Designing a minibinder for Bacillus pumilus BPUM_2431

The target is the UPF0735 ACT domain-containing protein BPUM_2431 from Bacillus pumilus.

Target sequence: MKEETFYLVREDVLPDAMRKTLEVKKLLDRKKADSVADAVQQADLSRSAFYKYRDAVFPFYTMVKEQIITLFFHLEDRSGALSRLLQIVADSGCNVLSIHQTIPLQGRANVTLSISTAGMADDINTVMNQLRKLEFVEKVEILGSGA

Starting binder: GKKDTVELEIEVPEEVLKDPEKKKRGLAAIALISDALSIYKKEGGYEEVKKFANKIIAGEEDSPEVKEFLEELKKAAEENGEIFHPPKYYKN

The predicted pose of the binder on its target:
Amino acid sequence: MKEETFYLVREDVLPDAMRKTLEVKKLLDRKKADSVADAVQQADLSRSAFYKYRDAVFPFYTMVKEQIITLFFHLEDRSGALSRLLQIVADSGCNVLSIHQTIPLQGRANVTLSISTAGMADDINTVMNQLRKLEFVEKVEILGSGA
Amino acid sequence: GKKDTVELEIEVPEEVLKDPEKKKRGLAAIALISDALSIYKKEGGYEEVKKFANKIIAGEEDSPEVKEFLEELKKAAEENGEIFHPPKYYKN
């Protein structure tokens, strides 16, 4: 019955051992390494450090084990903005399941997308970086899994 | 406040997701709805915009009715000092 609390932390402030733990997990998940021993060697991390952090640090998207995730966008309100962000999502192999958009009379538009990642060719972080590069995207986040 | 916003909520039908051509048309339709709501900035146009979006999904994007609607959007955008950017997907 013990409750554990987790926090969302930006990658750039993680200690090296925690970042390398995430890299080891990535290598294993993508089958770029045949064993933990192989993966920790590739990431320059000790096995003891890996096991210390393995169950303590996770990529945010891995905590959402569903194939459906929810993206939130804070956009400059202009024609063509939604079309371009949808193109990036579709080109990644994701299916757009639903869209909720608010368009205020003044200011910025908010968009919430529910997407299926079942057919995704890249990982979600690659897609997120592409979306963040769009000039009209002020913010993009993963909010959580959709049911 | 919430009365100062226009909301768009769309669920993509399963039959659209299974057909690659309908998926492309569906994205174009969604972009059209978003552009129309951004241009008109009022709730009253949603059902009419949805009608034309459904025509695009059905492959009727070149119909006179859809073309007339796109011209109305272009005119409305110009009256607001904006340039209308039609969805790229419906041209393919």
């Amino acid at each position: 019955m013990k409750e554990e609390t987790f926090y969302l932390v930006r990658e750039d402030v993680l200690p090296d051992a925690m970042r390398k733990t995430l890299e080891v997990k990535k290598l294993l998940d993508r089958k770029k390494a045949d064993s933990v021993a192989d993966a920790v060697q590739q990431a320059d991390l000790s096995r003891s450090a890996f096991y210390k952090y393995r169950d303590a640090v996770f990529p945010f998207y891995t905590m959402v084990k569903e194939q459906i995730i929810t993206l939130f966008f804070h956009l400059e309100d202009r024609s063509g903005a939604l079309s371009r962000l949808l193109q990036i999502v579709a080109d990644s192999g994701c299916n757009v399941l639903s869209i909720h958009q608010t368009i205020p009379l003044q200011g910025r538009a908010n968009v919430t997308l529910s997407i299926s990642t079942a057919g995704m060719a890249d990982d979600i972080n690659t897609v997120m970086n592409q979306l963040r590069k769009l000039e009209f995207v002020e913010k993009v986040e993963i909010l959580g899994s959709g049911a | 406040g919430k009365k100062d916003t226009v909301e768009l909520e769309i669920e993509v039908p399963e039959e659209v997701l299974k057909d690659p051509e309908k998926k492309k048309r569906g994205l174009a339709a969604i972009a059209l709805i978003s552009d129309a709501l951004s241009i008109y900035k009022k709730e009253g146009g949603y059902e009419e915009v949805k009608k034309f979006a459904n025509k695009i999904i059905a492959g009727e994007e070149d119909s006179p009715e859809v073309k007339e609607f796109l011209e109305e959007l272009k005119k409305a955008a110009e009256e607001n000092g904006e340039i209308f950017h039609p969805p790229k997907y419906y041209k393919n």

All structures and outcomes here are computed predictions, untested by experiment.

1. What happens with E7→Q in the binder's first strand and K41→Y in its second helix? The starting design has no reliable placement on the target, so neither residue has known contacts. Result: Predicted affinity falls. Both replacements remove a charge, but the placement remains too uncertain to show why that might matter.

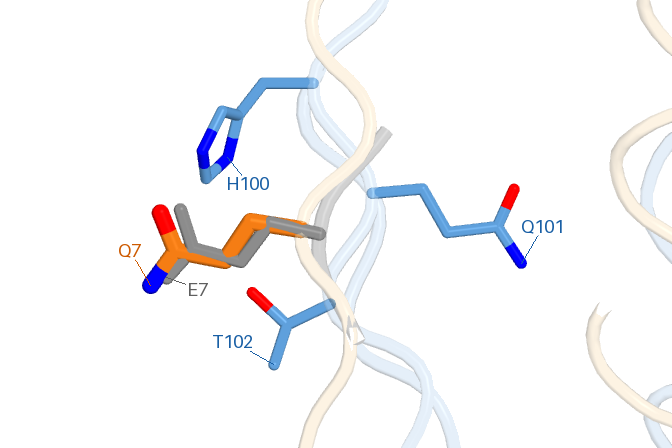
Binder E7→Q, with the old side chain in gray, the new one in orange, and target H100, Q101 and T102 in blue. Dashes in these pictures mark polar contacts in a single prediction; a bond that most other predictions lack is treated as absent in the text.

2. How does the starting binder respond to L8→I in the strand, with I30→M and I39→L in helix 2? All three exchange one hydrophobic side chain for another, again without known contacts. Result: Predicted affinity is lower, and the start remains the running best. No dependable complex emerges to explain the loss.

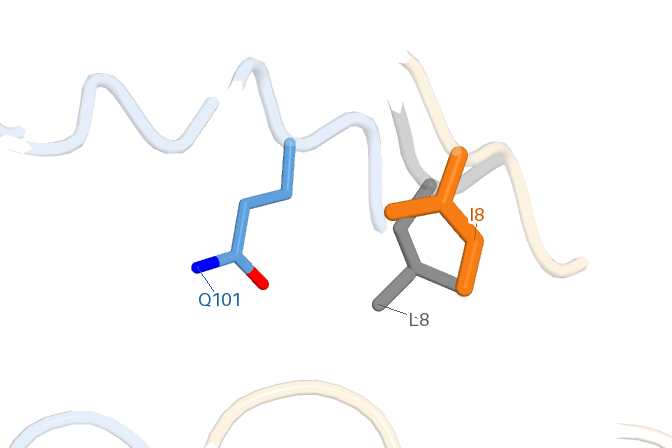
Binder L8→I, shown with target Q101.

3. What about G44→K in helix 2, F52→L in helix 3 and E82→L in a loop? The partners of these binder residues are likewise unknown. Result: Predicted affinity rises slightly, and this becomes the running best. The binder now takes a defined position, its first strand paired with a target strand. None of the new residues touches the target consistently, so they may act through the binder's own fold, and their effects cannot be separated.

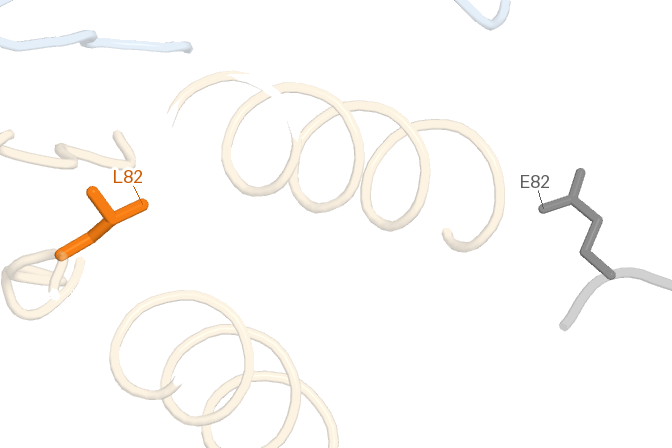
Binder E82→L, with the old binder overlaid on the new pose and no target residue near enough to draw.

4. What does L8→H do to that strand? Binder L8 shares a backbone hydrogen bond with target Q101. Result: Predicted affinity falls, and the binder can no longer be placed reliably. Histidine offers the same backbone groups, so its polar ring is the likely problem, perhaps disturbing the packing that holds the strand in position.

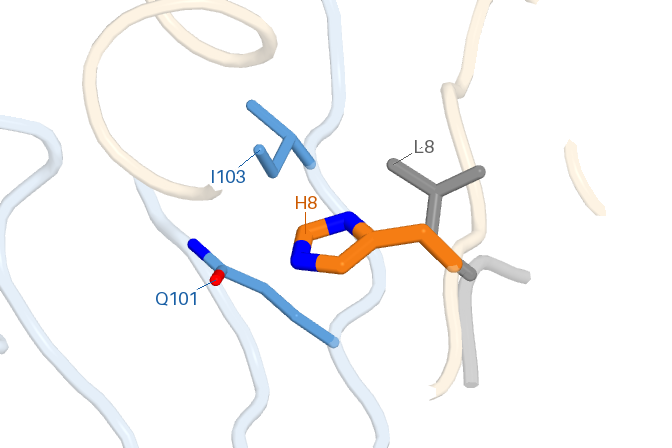
Binder L8→H beside target Q101 and I103.

5. How does I10→M fare, two residues along? Binder I10 lies against target I99, and their backbones are hydrogen bonded. Result: Predicted affinity is lower than for the running best. The binding arrangement becomes uncertain. Methionine is still hydrophobic, which suggests that shape matters: isoleucine branches close to the backbone and favors a strand, while methionine is longer and more flexible.

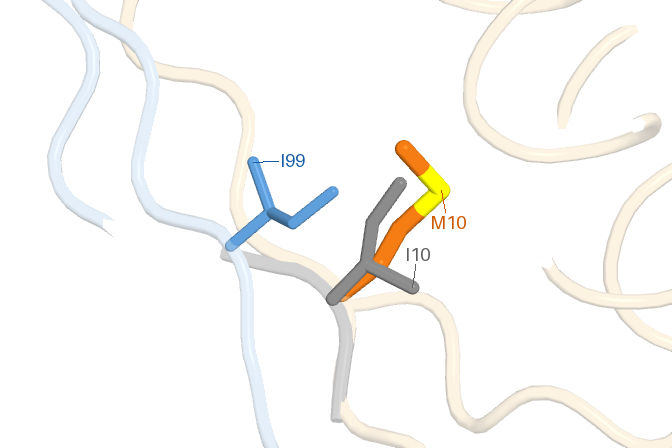
Binder I10→M beside target I99.

6. What follows from combining E7→Y, V12→W and V49→I? Binder E7 rests on target H100. Binder V12 touches target V96 and L97, bonding to the latter backbone to backbone, and V49 in helix 3 only grazes target I103. Result: Predicted affinity falls, leaving no trustworthy contacts. Every side chain grows, so crowding is plausible, but no single replacement can be blamed.

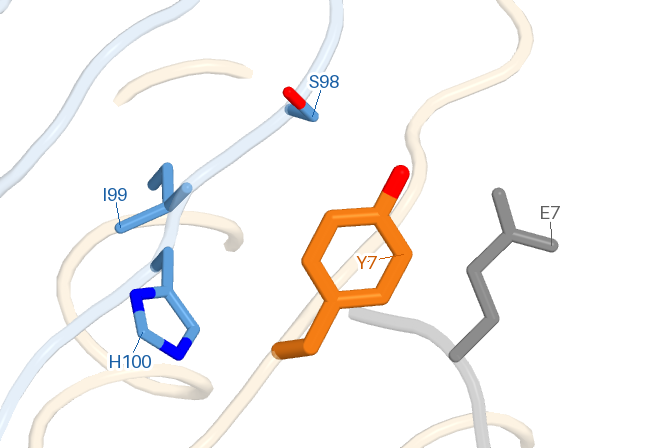
Binder E7→Y with target S98, I99 and H100, the old binder overlaid on the new pose.

7. What is the effect of K3→P with E9→Q? Binder K3 sits in a loop without a regular partner, while E9 in the strand touches target H100 and hydrogen bonds to it. Result: Predicted affinity is essentially unchanged, and the running best stays. Q9 still touches H100 but loses the hydrogen bond. Elsewhere, binder E7 meets target T102 and binder A53 meets target I103. Either the lost bond contributes little or the added packing offsets it.

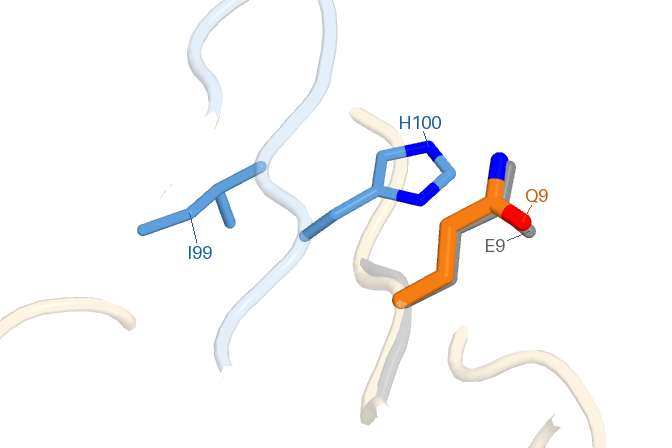
Binder E9→Q near target I99 and H100.

8. How do L8→I and I39→L from step 2 behave on the running best, without I30→M? Binder L8 pairs with the backbone of target Q101, and I39 has no lasting target contact. Result: Predicted affinity rises, and both are carried forward. I8 keeps the backbone bond, while L39 stays out of the interface. Isoleucine's preference for strands or better internal packing could be responsible. Since step 2 also lacked the replacements from step 3, its loss cannot be pinned on I30→M.

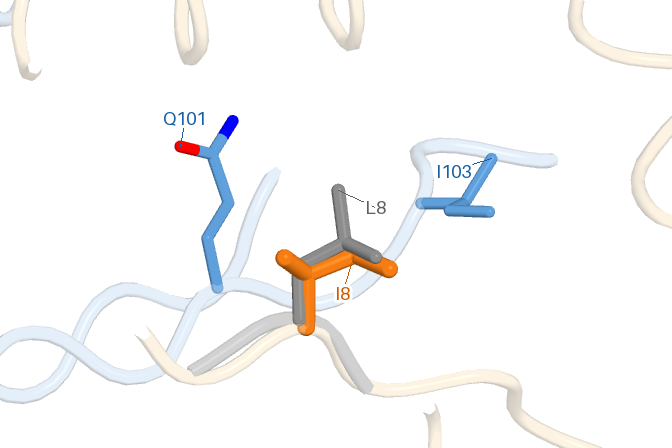
Binder L8→I beside target Q101 and I103.

9. What happens when V6→Y puts an aromatic ring on the strand? Binder V6 nestles against target I103 and pairs with its backbone. Result: Predicted affinity falls sharply. No convincing complex remains, and the likely reason is that tyrosine is too bulky for the space valine fills.

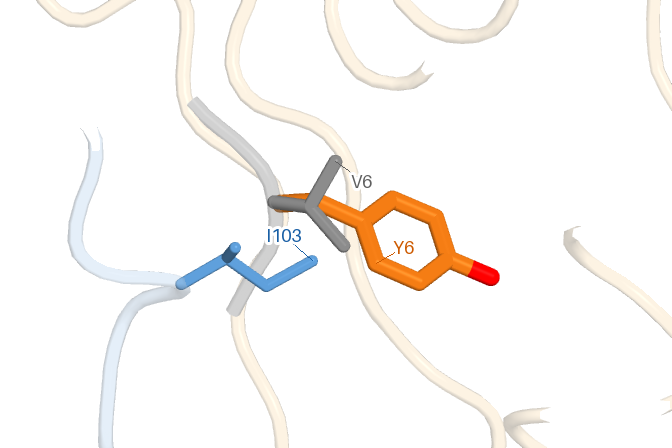
Binder V6→Y next to target I103.

10. How does helix 2 respond to D35→T? Binder D35 hydrogen bonds to the backbone of G80 in a target loop. Result: Predicted affinity is far lower, and the binder loses its defined position. Aspartate's carboxylate is well suited to accepting a bond from a backbone NH. Threonine's neutral hydroxyl has less reach and probably cannot reproduce that anchor.

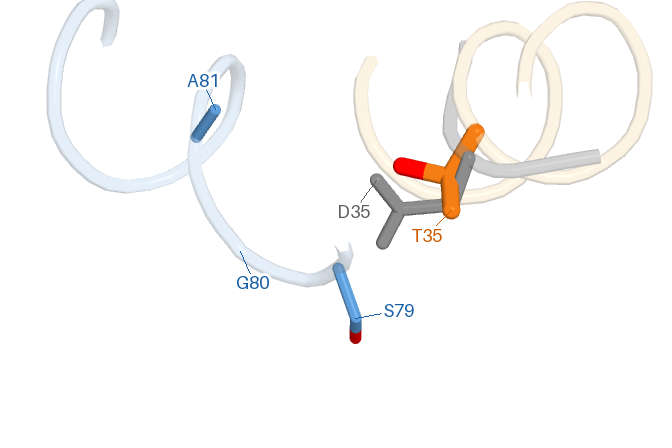
Binder D35→T with target S79, G80 and A81.

11. What does K55→L do in helix 3? Binder K55 makes no consistent contact with the target. Result: Predicted affinity is higher, giving a new running best. L55 has no regular target partner either, but the binder's N-terminus now engages. Binder K2 and D4 form backbone hydrogen bonds with target Q106 and L105 respectively, and K2 also leans on Q106, while binder V6 stops packing against target I103. Leucine may steady the fold in a way that lets the strand pairing extend.

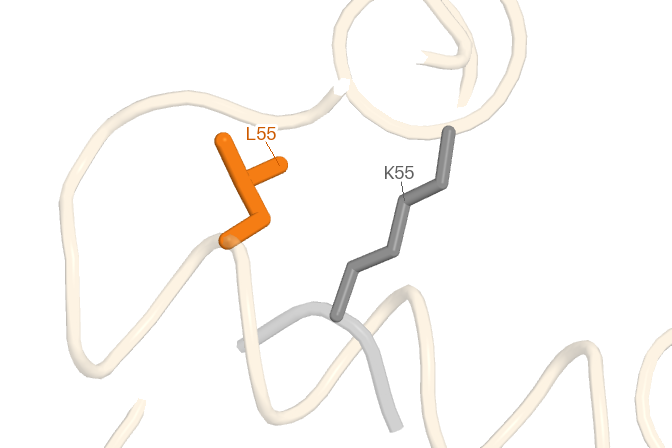
Binder K55→L, with the old binder superimposed on the new pose and no target residue within drawing range.

12. What comes of I30→M together with the charge reversals E48→K and E71→K? Binder I30 sits against target L86 and I99, whereas E48 and E71, in helices 3 and 4, lack stable target contacts. Result: Predicted affinity falls. M30 leaves L86 and touches target V96, S98 and I99. The binder's K2 and D4 interactions from step 11 disappear, although binder K3 and V6 gain packing with target L105 and I103, and binder S38 bonds to target D77. The shorter strand pairing may explain the loss, and either the methionine or the altered charges could cause it.

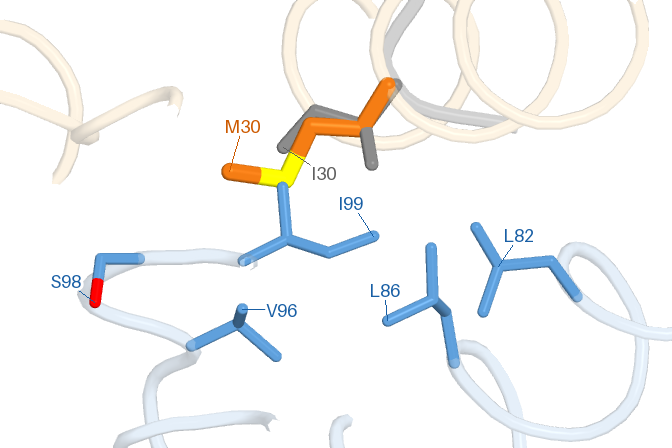
Binder I30→M among target L82, L86, V96, S98 and I99.

13. Where do I8→T, E11→I and L37→K lead? Binder I8 bonds to the backbone of target Q101, binder E11 brushes target L97 and S98, and L37 in helix 2 covers target Q101 and I103. Result: Predicted affinity falls steeply, with no reliable placement left. Polarity at position 8 and a charge beside target I103 could each disrupt hydrophobic packing, though this step isolates none of the three replacements.

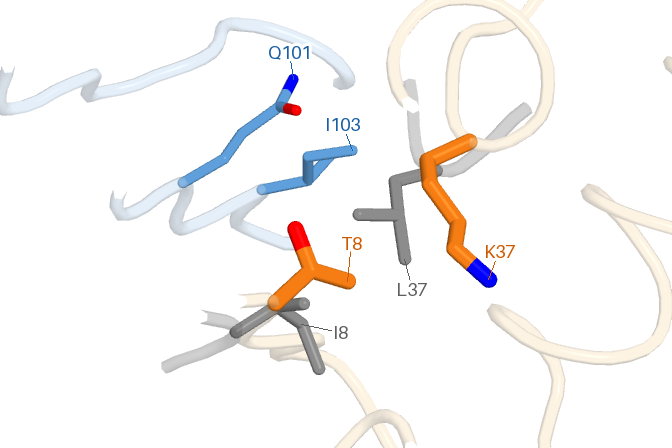
Binder I8→T and L37→K with target Q101 and I103.

14. How does the strand take the polar pair V6→Q and I10→T? Binder V6 and I10 pair with the backbones of target I103 and I99 respectively, and I10 also presses against I99. Result: Predicted affinity is much lower. The new contacts cannot be read with confidence. Threonine keeps isoleucine's branching, so lost hydrophobic character at one or both sites is a plausible cause.

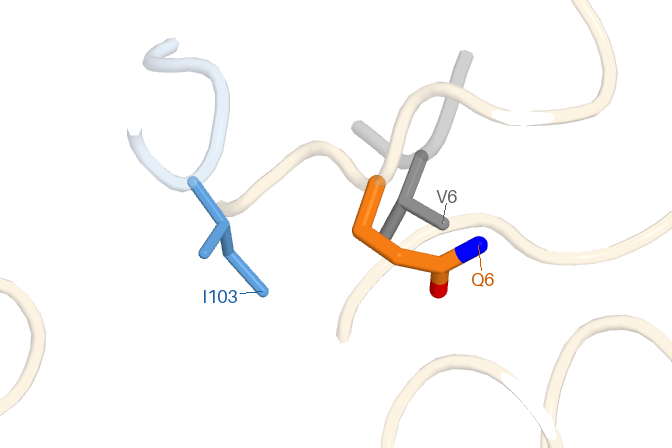
Binder V6→Q next to target I103.

The best design overall comes from step 11 and carries L8→I, I39→L, G44→K, F52→L, K55→L and E82→L. Its predicted affinity is far higher than that of the start, and its interface is modelled with moderate confidence.

Final binder: GKKDTVEIEIEVPEEVLKDPEKKKRGLAAIALISDALSLYKKEKGYEEVKKLANLIIAGEEDSPEVKEFLEELKKAAEENGLIFHPPKYYKN

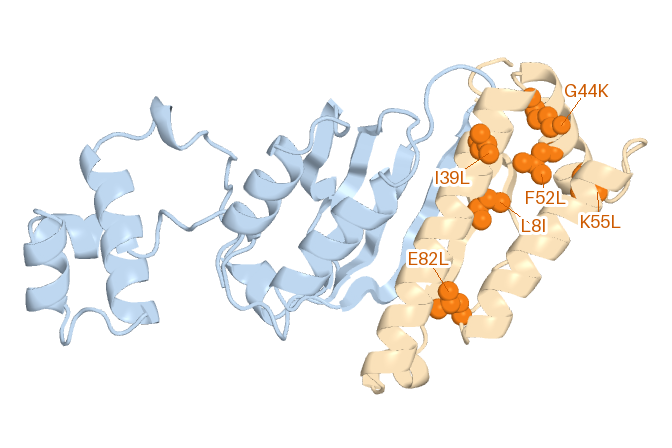
The final complex, with the target in pale blue, the binder in pale orange and side chains that differ from the start as orange spheres.

So what does this target want? The predictions favor a binder strand running along target L97 to Q106, with backbone hydrogen bonds from binder positions 2, 4, 6, 8, 10 and 12. They prefer compact, branched hydrophobic side chains at V6, I8 and I10, probably because these hold the backbone in place. Alongside the strand, helix 2 sets binder L27 and I30 against target L86, and binder L37 against target I103. It also supplies hydrogen bonds, from S34 and S38 to target Q101 and from D35 to target G80, where aspartate is strongly preferred to threonine.

The predictions argue against tyrosine at binder position 6, histidine at 8 and methionine at 10. Combined replacements add less certain warnings against making these sites polar, enlarging V12, placing methionine at 30 or charging position 37. They also favor attention beyond the interface, since leucine at binder position 55 raises predicted affinity without any steady target contact of its own.